The site on beta-lactamase from Helicobacter suis poses a problem of mixed chemistry. Its largely helical surface sets aromatic and aliphatic side chains among charged and polar ones, so a binder has to cover nonpolar patches while leaving nearby charges with water or a suitable partner.

Target sequence: MLKNIWCVVLVGVLCLGQAKGKGGVYYSMAQKAYQNKDYQKALEYYKKAASMGNVRAYFNLGIMYGNGEGVAQDTDKAIKYFEKACDLGDVDGCEAIK

The starting design is a helical minibinder of 89 residues: QKQKQKQKRDKLKRQIRFLKALFNHLLRQNAQNPGESEEERERVERKFKRELEEIEKNPDPEEGIEELRRLLRRFKRYQRKKKKKKKKQ

Predicted structure:
Amino acid sequence: MLKNIWCVVLVGVLCLGQAKGKGGVYYSMAQKAYQNKDYQKALEYYKKAASMGNVRAYFNLGIMYGNGEGVAQDTDKAIKYFEKACDLGDVDGCEAIK
Amino acid sequence: QKQKQKQKRDKLKRQIRFLKALFNHLLRQNAQNPGESEEERERVERKFKRELEEIEKNPDPEEGIEELRRLLRRFKRYQRKKKKKKKKQ
């Protein structure tokens, strides 16, 4: 079941045209902020996306902590975020903690 | 102390894990760049993946970290060359 901020009609609980799953809107906003090097906003939006179930957001948080982008570099925290991504089914997160 | 040596080694191993994750992240981003044929991209990516596998066999974590950083720099250089080729097309 997908959450949709653009959905105006529900038929059989299917919301066509929604973003890529839970927290997809915040994930897209985080990516845009990241591209603009606004790392503080990127972190905020990735955390919101993660709290709403967006698995990719956990992986990207790990990348930002490992690189020290908008936060002090913290490889241990980066690995913890990769572990969370893996627990939620992200292949790259699982490969990162091997 | 033996405990301090273990903590240093564990920290270096976590740095290696992060650098590998960063490399795989860049690989995914590269697949989203349409500046070359799929066949050429797969060929180049296979070469970089084989290099990563050889680096992973290095038992010295400090050398492994430096090798991974060199691999990342070379991959970013390839991505820059790919952008230049895309503009010509």

Nothing here is measured in a lab: structures are predicted, and each effect is judged from the computed interface. Each step changes the baseline, meaning the best design so far. At the start, the binder meets the target through helix 1.

## Step 1: F18L + A21G

F18L + A21G is disfavored by the calculation. In the baseline, binder Phe18 lies against target Ile63, Gly66, Asn67 and Phe82, while binder Ala21 touches target Phe82 and Ala96. The variant cannot be placed reliably. Both changes remove nonpolar surface, and glycine can also loosen a helix, but their effects cannot be separated. Neither is kept.

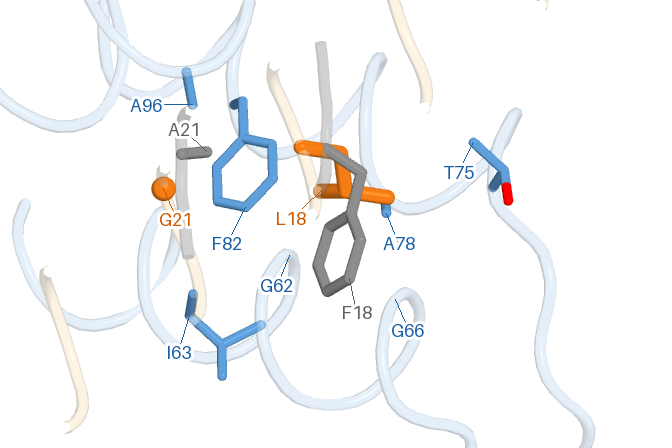
F18L + A21G near target Ile63, Gly66, Phe82 and Ala96, with old side chains in gray, new ones in orange and target residues in blue. The close-ups each come from a single predicted structure, whose polar contacts are dashed; the description keeps to bonds found in a majority of the models.

## Step 2: F18M

F18M gives a poorer predicted binder and is dropped. Methionine is still hydrophobic, but it replaces the flat ring beside target Ile63 and Phe82 with a flexible chain. No dependable pose emerges, which suggests that this spot needs a particular shape as well as nonpolar character.

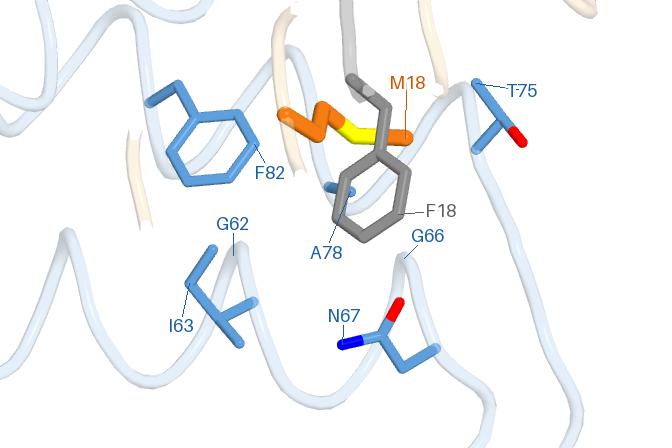
F18M beside target Ile63, Gly66, Asn67 and Phe82.

## Step 3: R14W

The calculation disfavors R14W. Binder Arg14, on helix 1, forms a salt bridge with target Asp76 and rests against Ile79. Tryptophan offers ample nonpolar surface but no positive charge. Its contacts are uncertain, though losing the ion pair is a plausible cost. Arg14 stays.

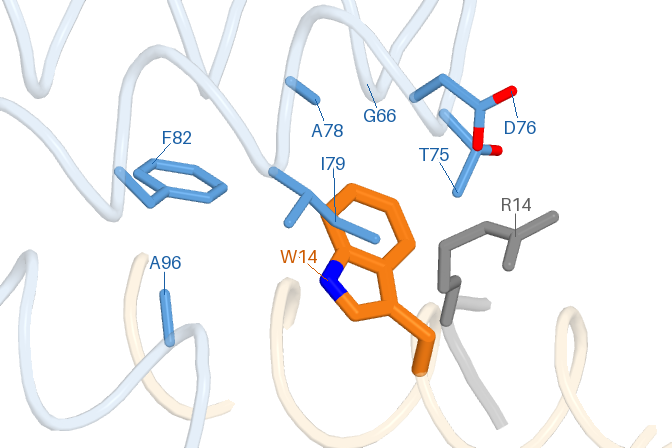
R14W with target Thr75, Asp76, Ile79 and Phe82.

## Step 4: R14V + F18K

R14V + F18K makes a much poorer predicted binder. Valine cannot reproduce the salt bridge to target Asp76, and lysine brings a charge to the position that covers target Ile63 and Phe82. Either could contribute, and there is no trustworthy pose to help apportion the loss. Both are discarded.

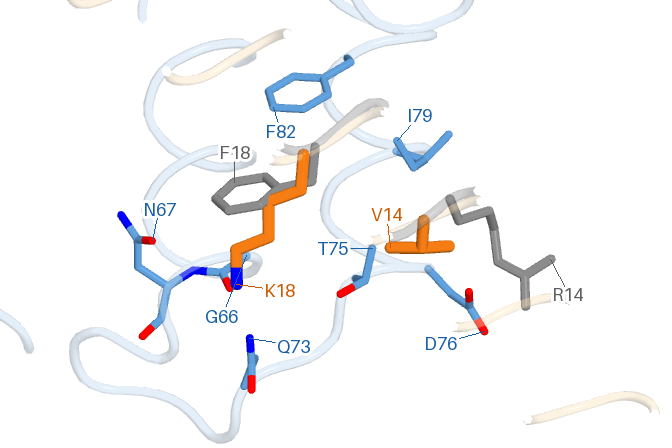
R14V + F18K laid onto the earlier design's pose, near target Gly66, Asp76, Ile79 and Phe82.

## Step 5: F18R

F18R is strongly disfavored by the calculation, so Phe18 remains. The variant has no well-defined placement. In the old arrangement, its charged group would probably have to shed water near target Ile63 and Phe82, which offer little in return.

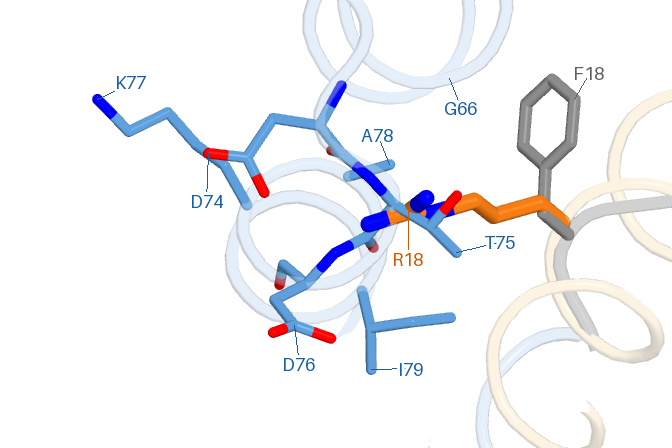
F18R overlaid on the earlier design's pose, with target Gly66, Thr75, Asp76 and Ile79.

## Step 6: A21L

With A21L, the design is a poorer predicted binder. The methyl group of binder Ala21 already reaches target Phe82 and Ala96, so leucine may be too bulky to let helix 1 sit close. Crowding is only an inference, since the variant's pose is unresolved. Alanine is retained.

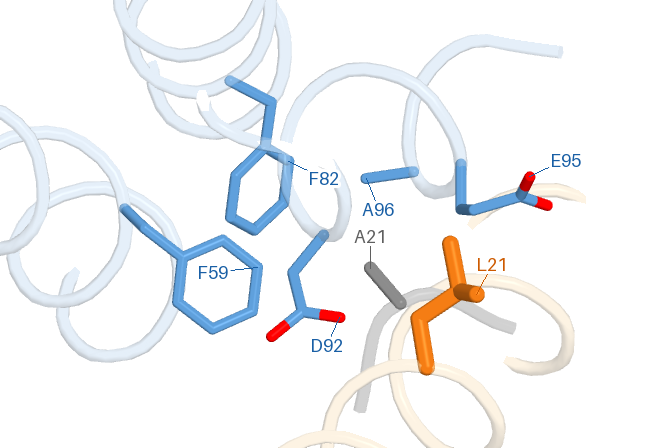
A21L among target Phe59, Phe82 and Ala96.

## Step 7: Q15A + F18W

Q15A + F18W is disfavored by the calculation and set aside. Binder Gln15 only grazes target Thr75, whereas Phe18 is closely packed. The larger tryptophan may not fit the space that phenylalanine occupies, but the new contacts cannot be read with confidence, and a cost from Q15A cannot be excluded.

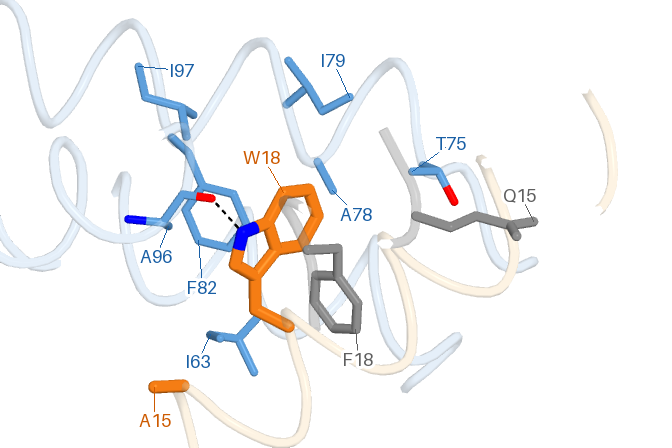
Q15A + F18W near target Ile63, Thr75, Ile79 and Phe82.

## Step 8: H25F

H25F is favored by the calculation and enters the baseline. Further along helix 1, binder His25 contacts target Phe59 and Ile63. Phenylalanine keeps both and also reaches target Tyr34. The benefit may come from removing a polar ring from a largely nonpolar patch, from the added contact, or from both.

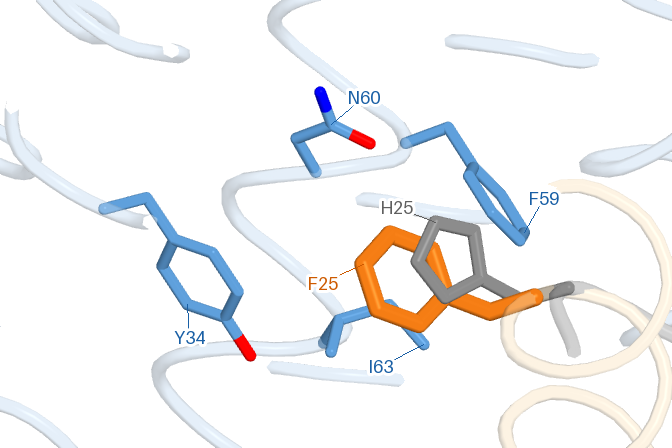
H25F beside target Tyr34, Phe59, Asn60 and Ile63.

## Step 9: R14I

R14I yields a far poorer predicted binder than the new baseline and is not kept. Isoleucine might suit target Ile79, but it cannot pair with Asp76, and no reliable complex is found. Together with R14W, this suggests that hydrophobic surface cannot stand in for the charge at binder position 14.

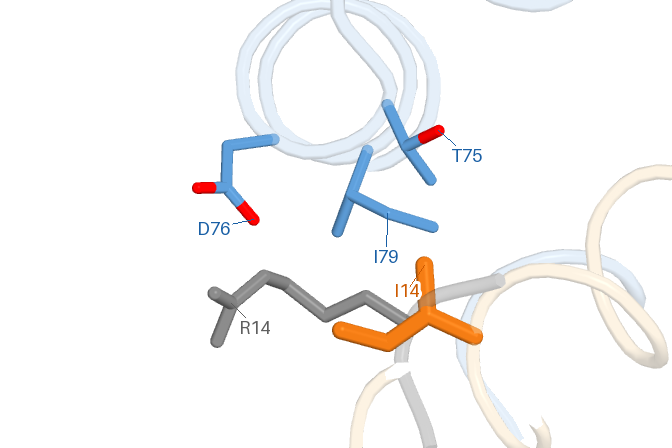
R14I with target Thr75, Asp76 and Ile79.

## Step 10: K84A

K84A leaves the prediction essentially unchanged. Binder position 84 lies on helix 3, where neither lysine nor alanine makes a persistent contact with the target, so the interface has little to gain or lose. The baseline keeps Lys84.

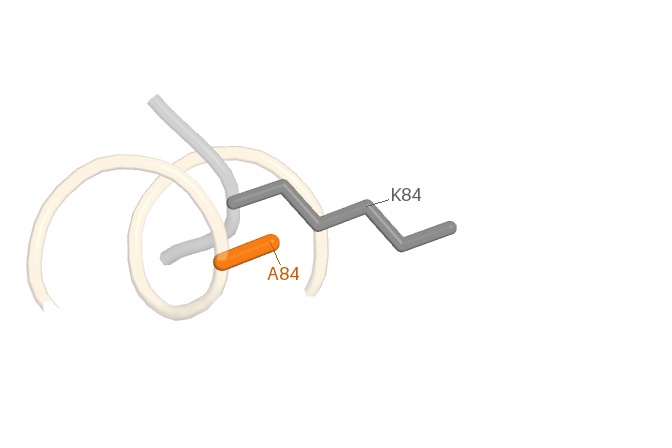
K84A, with no target residue close enough to be drawn.

## Step 11: R17I + E53K

R17I + E53K gives a better predicted binder, and both changes carry forward. Binder Arg17 lies against target Ile97. Ile17 holds that contact and adds target Ile79, placing an aliphatic side chain against a pair of like residues. Nearby, binder Ala21 loses its contact with target Ala96.

Binder position 53, on helix 2, has no consistent target contact as either glutamate or lysine in this comparison. The new packing is the more visible explanation, but the charge reversal could also help near the target's acidic residues, and neither change is tested alone.

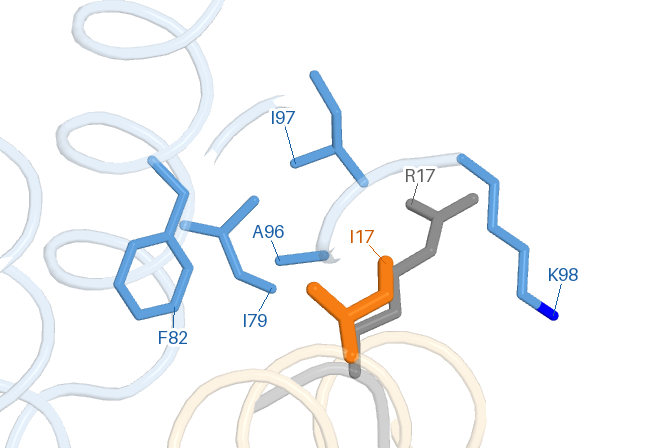
R17I near target Ile79, Phe82, Ala96 and Ile97.

## Step 12: N24L

The calculation favors N24L, which joins the baseline. Binder Asn24 only brushes target Asp92 and Glu95, while leucine packs against both and against Ala96. One helical turn away, binder Lys20 gains hydrogen bonds to the backbone of target Glu95 and Lys98, plus a contact with Ala96. Even acidic residues have carbon atoms to pack against, and leucine, which also suits a helix better than asparagine, may help seat this whole stretch.

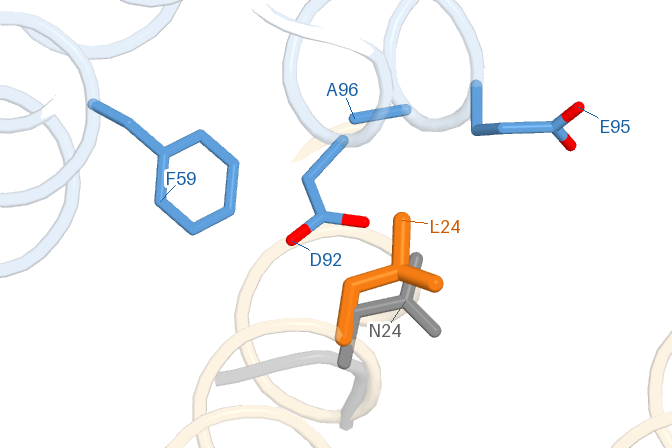
N24L beside target Phe59, Asp92, Glu95 and Ala96.

## Step 13: R14K

R14K is neutral in the calculation. Lysine preserves the salt bridge with target Asp76 and the contact with Ile79, though it no longer packs against Asp76 itself. Elsewhere, binder Gln32 gains a hydrogen bond to target Gln31. Set beside the hydrophobic replacements, this points to a positive charge on a long side chain as the feature that matters. The baseline retains arginine.

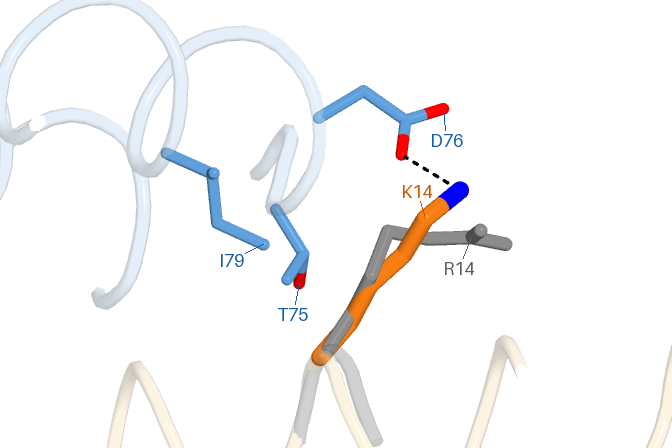
R14K with target Thr75, Asp76 and Ile79.

## Step 14: R14K + Q32E

R14K + Q32E is about level with the baseline as a predicted binder. Lys14 again pairs with target Asp76. On helix 1, binder Gln32 has only a glancing contact with target Gln31, whereas Glu32 hydrogen-bonds to it and forms a salt bridge with target Arg56. These contacts bring no evident gain, perhaps because water competes well for such groups. Neither change is adopted.

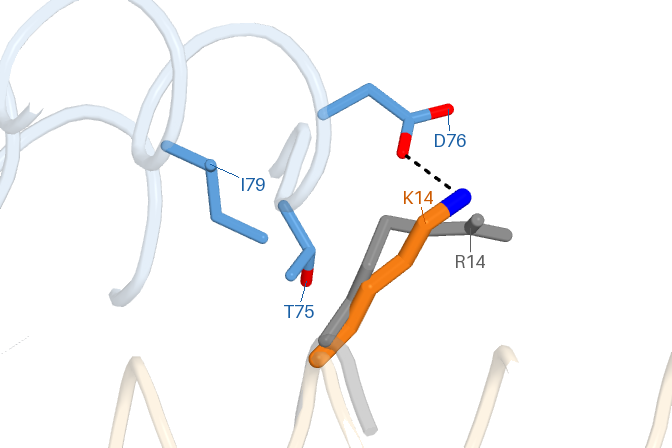
The R14K change of this pair, near target Thr75, Asp76 and Ile79.

## Step 15: K11Q + R14K

The calculation is indifferent to K11Q + R14K, and the baseline stands. Binder position 11, on helix 1, has no lasting target contact before or after, and Lys14 maintains the pairing with target Asp76. The hydrogen bond from binder Gln32 to target Gln31 reappears, while a salt bridge that binder Lys53 makes with target Glu95 in the current baseline is lost. These shifts may be minor or may offset each other.

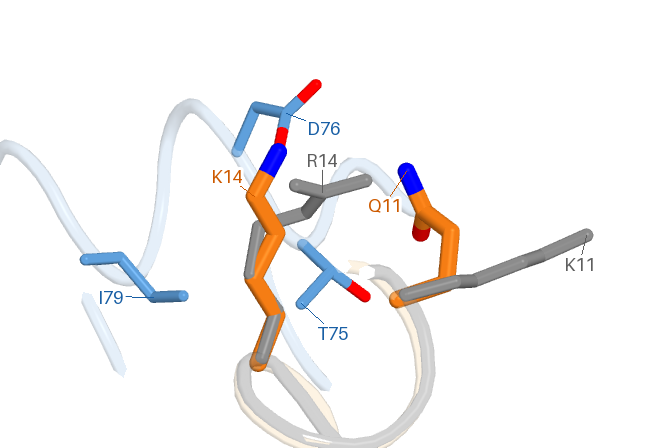
K11Q + R14K with target Thr75, Asp76 and Ile79.

## Step 16: F25A

F25A produces a comparable predicted binder and is not carried forward. Binder Phe25 now covers target Tyr34, Phe59, Asn60 and Ile63, and alanine retains only Ile63, so the contacts do not explain the result. The gain in step 8 may owe more to removing histidine than to adding a phenyl ring, or the changes adopted since may make the ring dispensable.

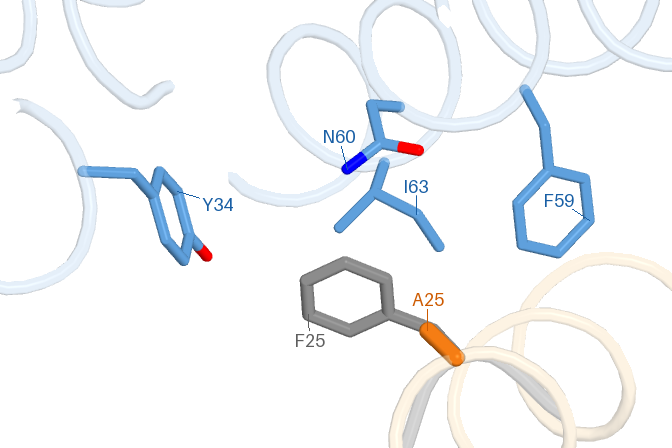
F25A beside target Tyr34, Phe59, Asn60 and Ile63.

## Step 17: F23L + L68I

F23L + L68I makes no clear difference to the calculation. Neither binder position, 23 on helix 1 or 68 on helix 3, steadily engages the target. Elsewhere, binder Lys20 gains a hydrogen bond to the backbone of target Ala96, binder Gln29 and Gln32 hydrogen-bond to target Gln31, and binder Leu22 loses contact with target Ile63. The interface appears to adjust without net benefit, and neither change is kept.

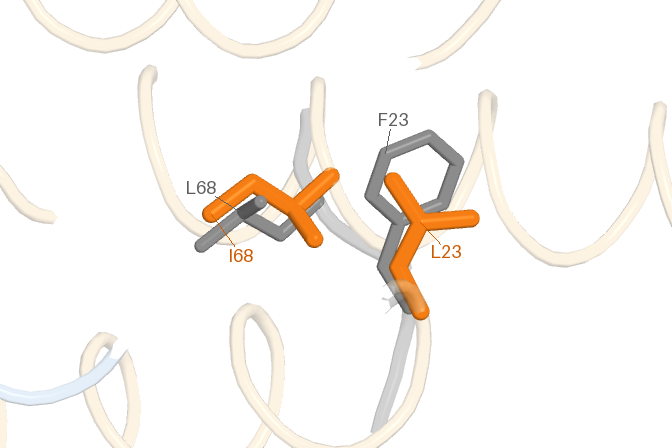
F23L + L68I, with no target residue near enough to be shown.

## The resulting design

The best design overall is the one from step 12, which carries R17I + N24L + F25 in place of His25 (H25F) and E53K. It is a far better predicted binder than the start, and its interface is modelled with confidence.

Final sequence: QKQKQKQKRDKLKRQIIFLKALFLFLLRQNAQNPGESEEERERVERKFKRELKEIEKNPDPEEGIEELRRLLRRFKRYQRKKKKKKKKQ

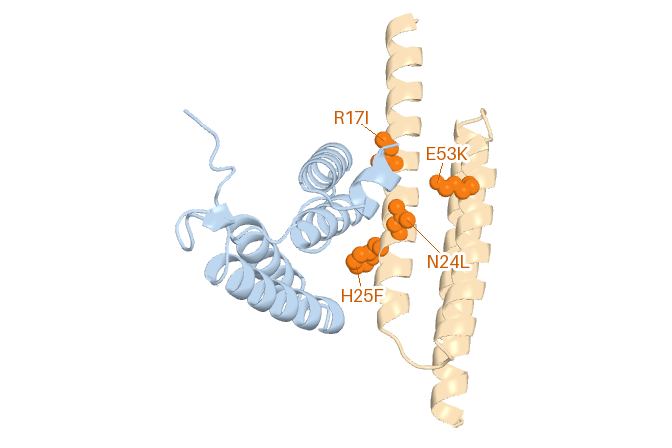
The whole final complex, with the target in pale blue, the binder in pale orange and side chains that differ from the start as orange spheres.

## What this target wants

The predictions favor a helix with a nonpolar face flanked by positive charges. At its center, binder position 18 prefers phenylalanine against target Ile63, Gly66, Asn67 and Phe82, and every variant that replaces it fares worse. Position 21 suits a small alanine beside target Phe59 and Phe82. Position 14 calls for arginine or lysine to pair with target Asp76.

Around these, the predictions favor leucine at binder position 24, against target Asp92, Glu95 and Ala96. Binder Ile17, against target Ile79 and Ile97, is favored in combination with Lys53. Position 25 does better with phenylalanine than histidine, although alanine serves about as well in the final background. Binder Lys20 bonds to the target backbone, Leu22 touches target Ile63, and Arg28 pairs with target Asp90 and Asp92 despite the nearby like charge of Arg56, but these binder positions are not tested directly.

The calculations argue against hydrophobic replacements at position 14, added bulk at 21 and, especially, positive charge at 18. Extra polar contacts around position 32 earn little, so the predictions favor securing the charge pair with target Asp76 and fitting nonpolar side chains to the space beside it.